Engineer: The target is the phosphate-specific transport system accessory protein PhoU from Pseudomonas sp. IPO3749.

Target sequence: METRHIGNQVRVMIHDALDAFARLDVDQALRVLLADADIDREYQSATRTLMTYMIEDPRHISRVINVMWVLRSLERIGDHARNISEQVIYMVKGLDVRHTSVDEIEQKVQR

Starting minibinder: QLHLSKKERKAMKKVLTKHSSGMVPDMKKVNKYLALLSDGDGDDDDALLFFFRDLKARMRRQIRRL

Modelled complex:
């Protein structure tokens, strides 16, 4: 369930990041940055849940490891989508936002 | 309306190419791991497999647009 939800969000994020990049759409890029913060929290929560399942029944260790690999791959794709979106903001607004909170970025982009 | 120079378009292609290389996983590992997960789980794992398989083609299309 959590893997499906994270997978769906990551699919939307990469689509939106690529579309924002092609159109140089800062507002769409900002939505990707917001979604990445949610994915990071959900990824960490899903990882903790999987470790609990493994402790409850060690016969499932191989399946848990495979799910964790898939989750990490999805989180990595989300990070790339974020980086692409940060590049859009840099190209359009001249703002380097890699180490800036999303709340602060929204304020700097709005006119 | 934003006008991009030839140099700027080249830089954009480098950005997408870099992230394409870093985000597309080894498909042998994807097939191996998802085959183990889909044992008894059904259609949800098929959607993830399709996403990973389609990702490389999607990145190529976007790079070609530049």
């Amino acid at each position: 369930m959590e893997t499906r939800h994270i997978g769906n969000q990551v699919r939307v994020m990469i689509h939106d990041a690529l579309d924002a990049f092609a159109r140089l759409d800062v507002d769409q890029a900002l939505r990707v940055l917001l979604a990445d913060a949610d994915i990071d929290r959900e990824y960490q929560s899903a990882t903790r849940t999987l470790m609990t399942y493994m402790i409850e029944d060690p016969r499932h260790i191989s399946r848990v490891i495979n799910v964790m690999w898939v989750l990490r791959s999805l989180e990595r794709i989300g990070d790339h989508a974020r980086n692409i979106s940060e590049q859009v903001i840099y190209m359009v607004k001249g703002l380097d936002v890699r180490h800036t909170s999303v709340d602060e970025i929204e304020q700097k982009v709005q006119r | 309306q934003l006008h991009l120079s030839k140099k700027e378009r080249k830089a954009m292609k480098k950005v997408l190419t870099k992230h394409s290389s870093g985000m597309v996983p080894d498909m042998k590992k994807v097939n191996k791991y998802l085959a183990l997960l889909s044992d008894g789980d059904g259609d949800d794992d098929d959607a993830l497999l399709f996403f990973f398989r389609d990702l490389k083609a999607r990145m190529r299309r976007q790079i070609r647009r530049l």

All structures and changes in binding here are predictions, not measurements.

What do the binder replacements L2Y, V15I and H19N do together?

Analyst: They are predicted to be deleterious. Originally, binder L2 touches target L24, V15 meets F21 and Q87, and H19 hydrogen-bonds to H80. The variant has no reliable pose, so the responsible replacement is unclear.

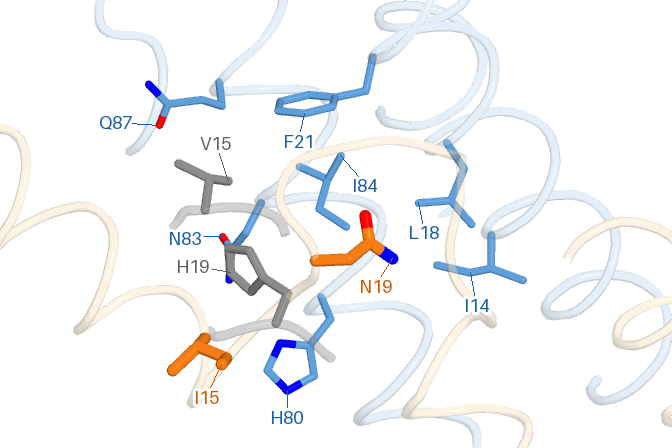
H19N and V15I overlaid on the earlier pose near target F21, H80 and Q87, with old side chains gray, new ones orange and target residues blue. Each close-up shows one of several predicted models, with close polar atoms joined by dashes; the text goes by what most predictions agree on, which may be fewer bonds.

Engineer: What about H19N with A47W and L48S in the second helix?

Analyst: This ranks lower than the start. Binder A47 only grazes target R11, and L48 brushes G7, V70 and L74. Shortening H19, adding a bulky tryptophan or trading leucine for polar serine could each matter, but the placement is too uncertain to tell.

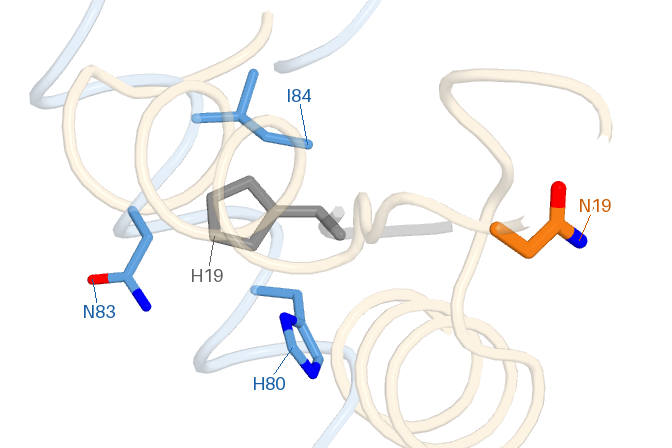
H19N overlaid on the earlier pose beside target H80, N83 and I84.

Engineer: And F52H with L66P, at the binder's tail?

Analyst: Predicted binding is weaker, with no convincing pose. Binder F52 rests against target S73, L74 and I77, while L66 hardly reaches F21. A polar histidine may suit that largely hydrophobic patch poorly, though it isn't tested alone.

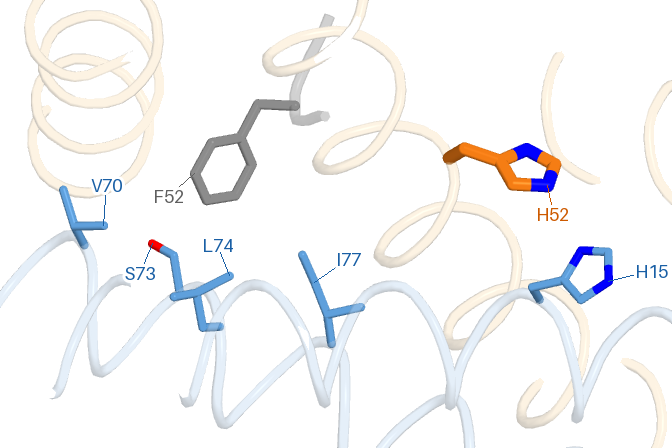
F52H overlaid on the earlier pose near target S73, L74 and I77.

Engineer: How does a step combining M12L, L16A and D44L fare?

Analyst: It is predicted to destabilize the complex. Binder M12 covers target F21 and M91, L16 covers F21 and I84, and D44 forms a salt bridge with R4. The new contacts are uncertain, but alanine offers less hydrophobic surface and leucine cannot pair with a charge.

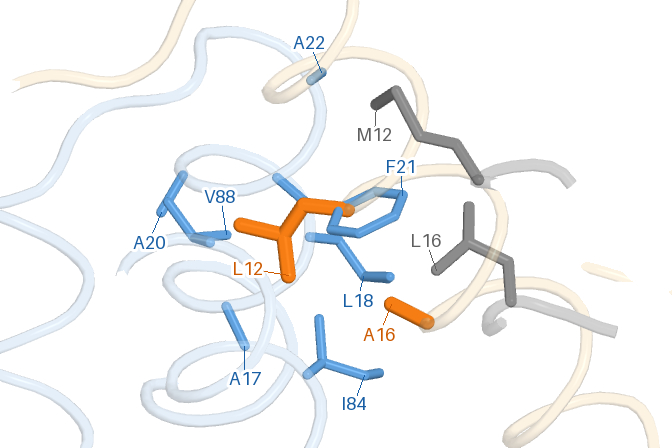
M12L and L16A overlaid on the earlier pose near target F21 and I84.

Engineer: What does R58W do alone?

Analyst: It is predicted to be harmful. Binder R58, in the second helix, lies against target L18. A rigid indole may fit there less easily than a flexible arginine, but without a dependable pose that is conjecture.

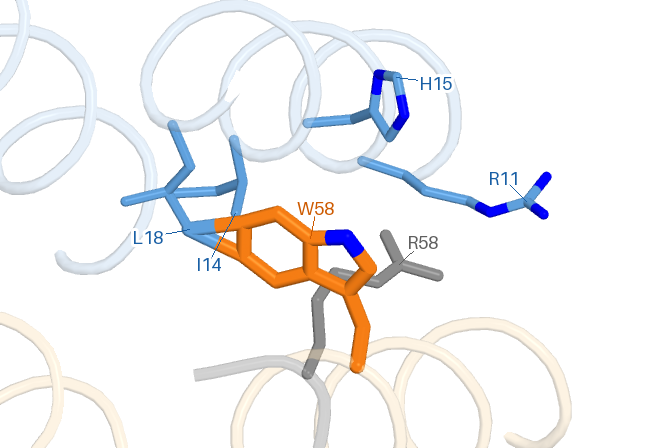
R58W with target R11, I14, H15 and L18.

Engineer: And L34E, in the first helix?

Analyst: That is predicted to be deleterious. Binder L34 contacts target V70, and the variant cannot be placed reliably. Putting a carboxylate against a nonpolar valine is probably costly.

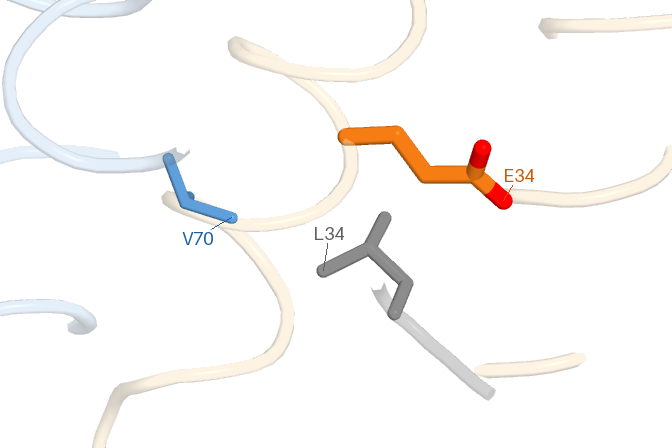
L34E overlaid on the earlier pose beside target V70.

Engineer: What about M23I, in the same helix?

Analyst: It is predicted to stabilize the complex and becomes the running best. Binder I23 keeps methionine's contacts with target I77 and H80 but loses I14. Binder D26 now reaches S73, R76 and I77, while V30 leaves W69 and F51 leaves V10 and I77. The shorter, branched side chain may let the helix settle differently.

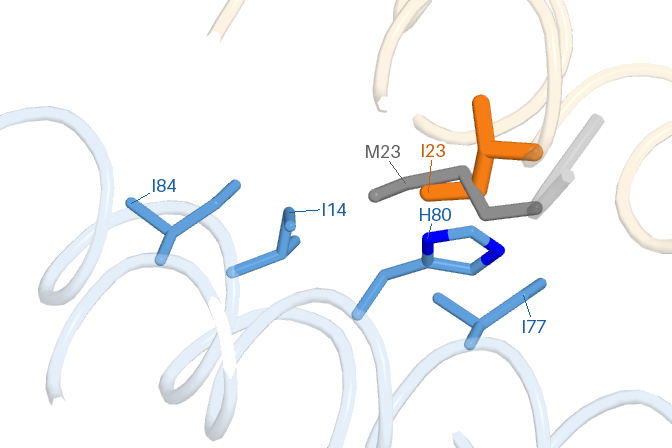
M23I with target I14, I77, H80 and I84.

Engineer: Building on that, what do V30Y and Y33W do?

Analyst: Predicted binding is much weaker. Binder V30 sits against target S73 and L74, and Y33 against N66, W69 and V70. Both side chains grow, so crowding is plausible, though no trustworthy pose confirms it.

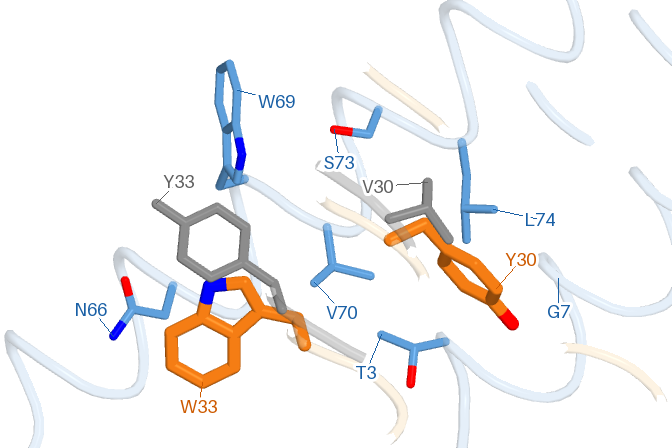
V30Y and Y33W with target N66, W69, V70, S73 and L74.

Engineer: How does F51I compare with the running best?

Analyst: It ranks lower. Binder F51 spans target R11 and I14, whereas isoleucine keeps only R11. Binder L48 also loses R11, Y33 loses V70, and the salt bridge to target R4 passes from D45 to D44. The ring seems to provide reach that isoleucine lacks.

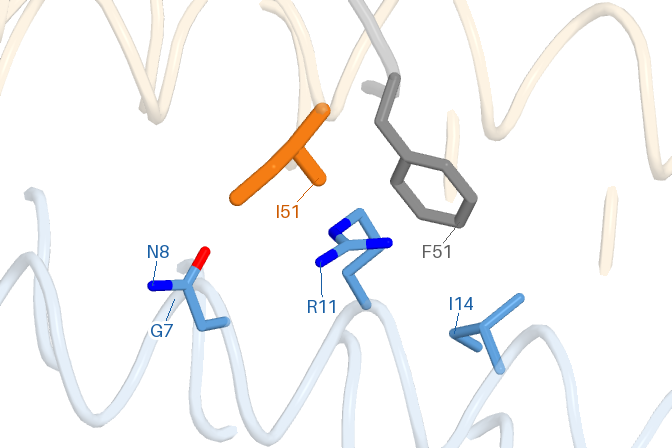
F51I with target G7, N8, R11 and I14.

Engineer: What about L2I with L48R?

Analyst: The pair is predicted to be harmful. Binder I2 still touches target L24, but R48 gives up leucine's contacts with G7, N8 and R11, and binder D45 loses its salt bridge to R4. Repulsion from target R11 could contribute, although the replacements aren't separated.

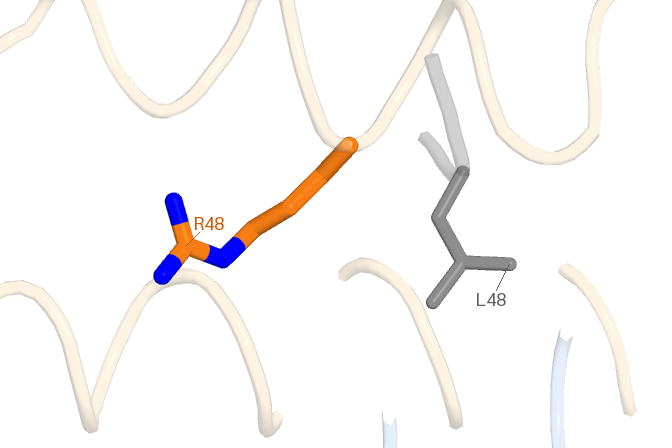
L48R, with the old binder overlaid on the new pose and no target residue near enough to draw.

Engineer: And I23F, D26A and F52I together?

Analyst: They are predicted to be strongly deleterious. Binder I23, D26 and F52 all touch target I77, with I23 also meeting H80, D26 meeting R76, and F52 meeting V10 and L74. Enlarging one and shrinking the others may spoil that shared fit, but the new arrangement is unresolved.

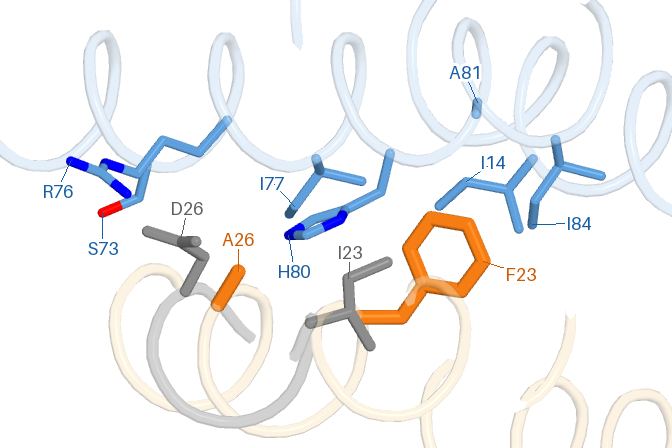
I23F and D26A with target S73, R76, I77 and H80.

Engineer: What happens with V15F, H19E and D44E?

Analyst: This step is predicted to be beneficial, and all three carry forward. Binder V15 reached only target Q87, while F15 adds the hydrophobic F21 and I84. Binder E19 keeps the hydrogen bond to H80 and adds another to N83. E44 forms a salt bridge with R4, where D44 had no persistent contact. Any of these could contribute.

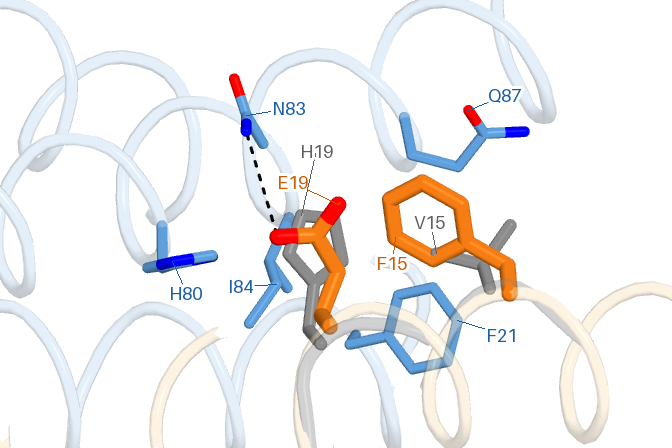
H19E and V15F with target F21, H80, N83, I84 and Q87.

Engineer: From there, what about F15L with E19V?

Analyst: It ranks far lower. Binder L15 retains target I84 and Q87 but trades F21 for N83. V19 touches H80 and I84 without glutamate's hydrogen bonds, and binder G22 loses its backbone hydrogen bond to H80. Losing the aromatic contact, the polar bonds or both probably explains the drop.

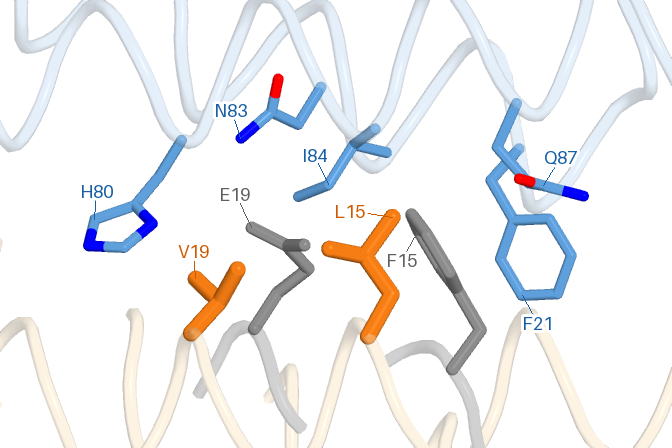
F15L and E19V with target F21, H80, N83, I84 and Q87.

Engineer: And F15R, D39A and R58E?

Analyst: Predicted binding is much weaker. Binder R15 hydrogen-bonds to target Q87 but abandons F21 and I84. Binder positions 39, in a loop, and 58 make no lasting contact before or after. That points to the lost hydrophobic contact, though the charge changes may also matter.

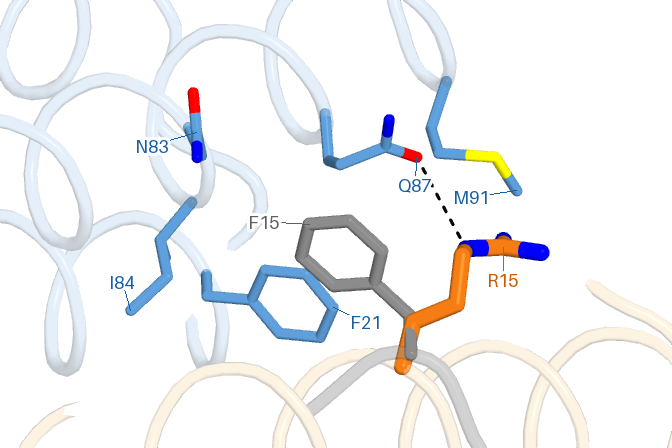
F15R with target F21, I84 and Q87.

Engineer: What do L37I and L48F do?

Analyst: They are predicted to destabilize the complex. Binder I37 keeps target R63, N66 and V67 and adds a backbone hydrogen bond to R63. However, F48 retains only G7, losing N8 and R11, while binder K29 leaves W69 and F52 leaves V10. The ring may fit less well than leucine, though neither replacement is isolated.

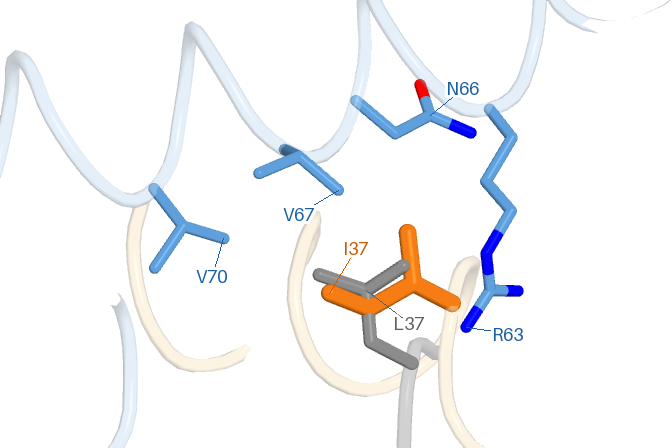
L37I with target R63, N66, V67 and V70.

Engineer: How about D26N with L34F?

Analyst: The pair is predicted to be helpful and becomes the running best. Binder L34 only skimmed target V70, whereas F34 lies against both V70 and R4. N26 keeps S73, R76 and I77 but loses aspartate's salt bridge to R76. Binder G22 also loses its hydrogen bond to H80, and I23 leaves I77. The larger nonpolar surface at 34 may outweigh these losses, but the credit can't be assigned.

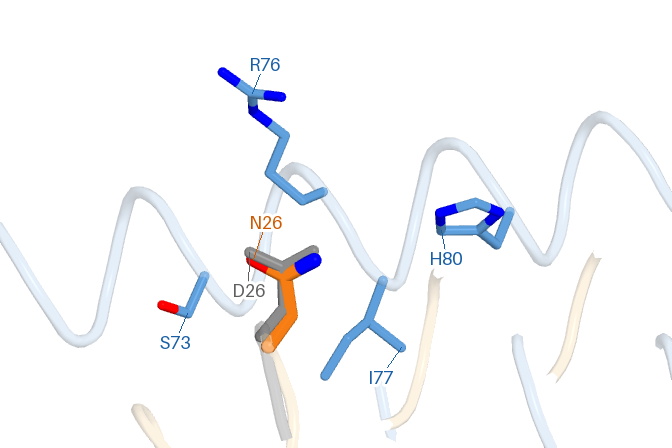
D26N with target S73, R76, I77 and H80.

Engineer: Which design is best overall?

Analyst: That one, carrying V15F, H19E, M23I, D26N, L34F and D44E. It ranks far higher than the start, and its predicted interface is confident.

Final sequence: QLHLSKKERKAMKKFLTKESSGIVPNMKKVNKYFALLSDGDGDEDDALLFFFRDLKARMRRQIRRL

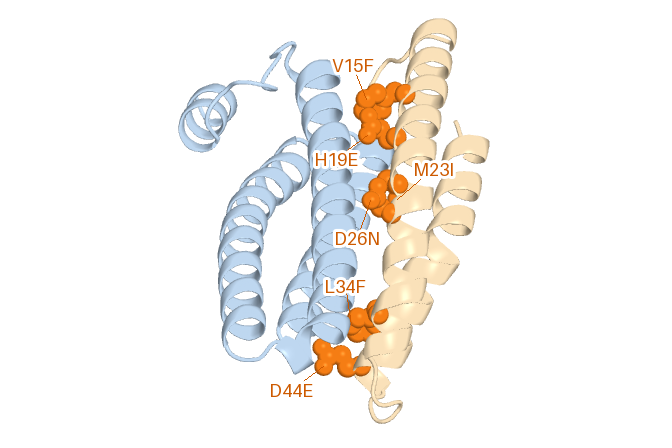
The final complex, with the target pale blue, the binder pale orange and side chains that differ from the start as orange spheres.

Engineer: So what does this target want from a binder?

Analyst: The predictions favor broad hydrophobic contact from both helices, supported by polar bonds. In the first helix, that means phenylalanine at 15, alongside M12 and L16, covering target F21, and glutamate at 19 hydrogen-bonding to H80 and N83. Further along, they favor isoleucine at 23 against H80, asparagine at 26 near R76, and a large nonpolar residue at 34 over V70.

In the second helix, they favor leucine at 48 and phenylalanines at 51 and 52, covering target R11, I14, L74 and I77. Acidic residues suit the nearby surface, where binder E44 ends up hydrogen-bonded to target N8 and D45 pairs with R4.

They disfavor glutamate at 34, isoleucine at 51 and tryptophan at 58, each tested alone. Less certainly, since these came in combinations, they argue against losing the rings at 15 and 52, shortening 19, replacing L48, or enlarging 30 and 33 together.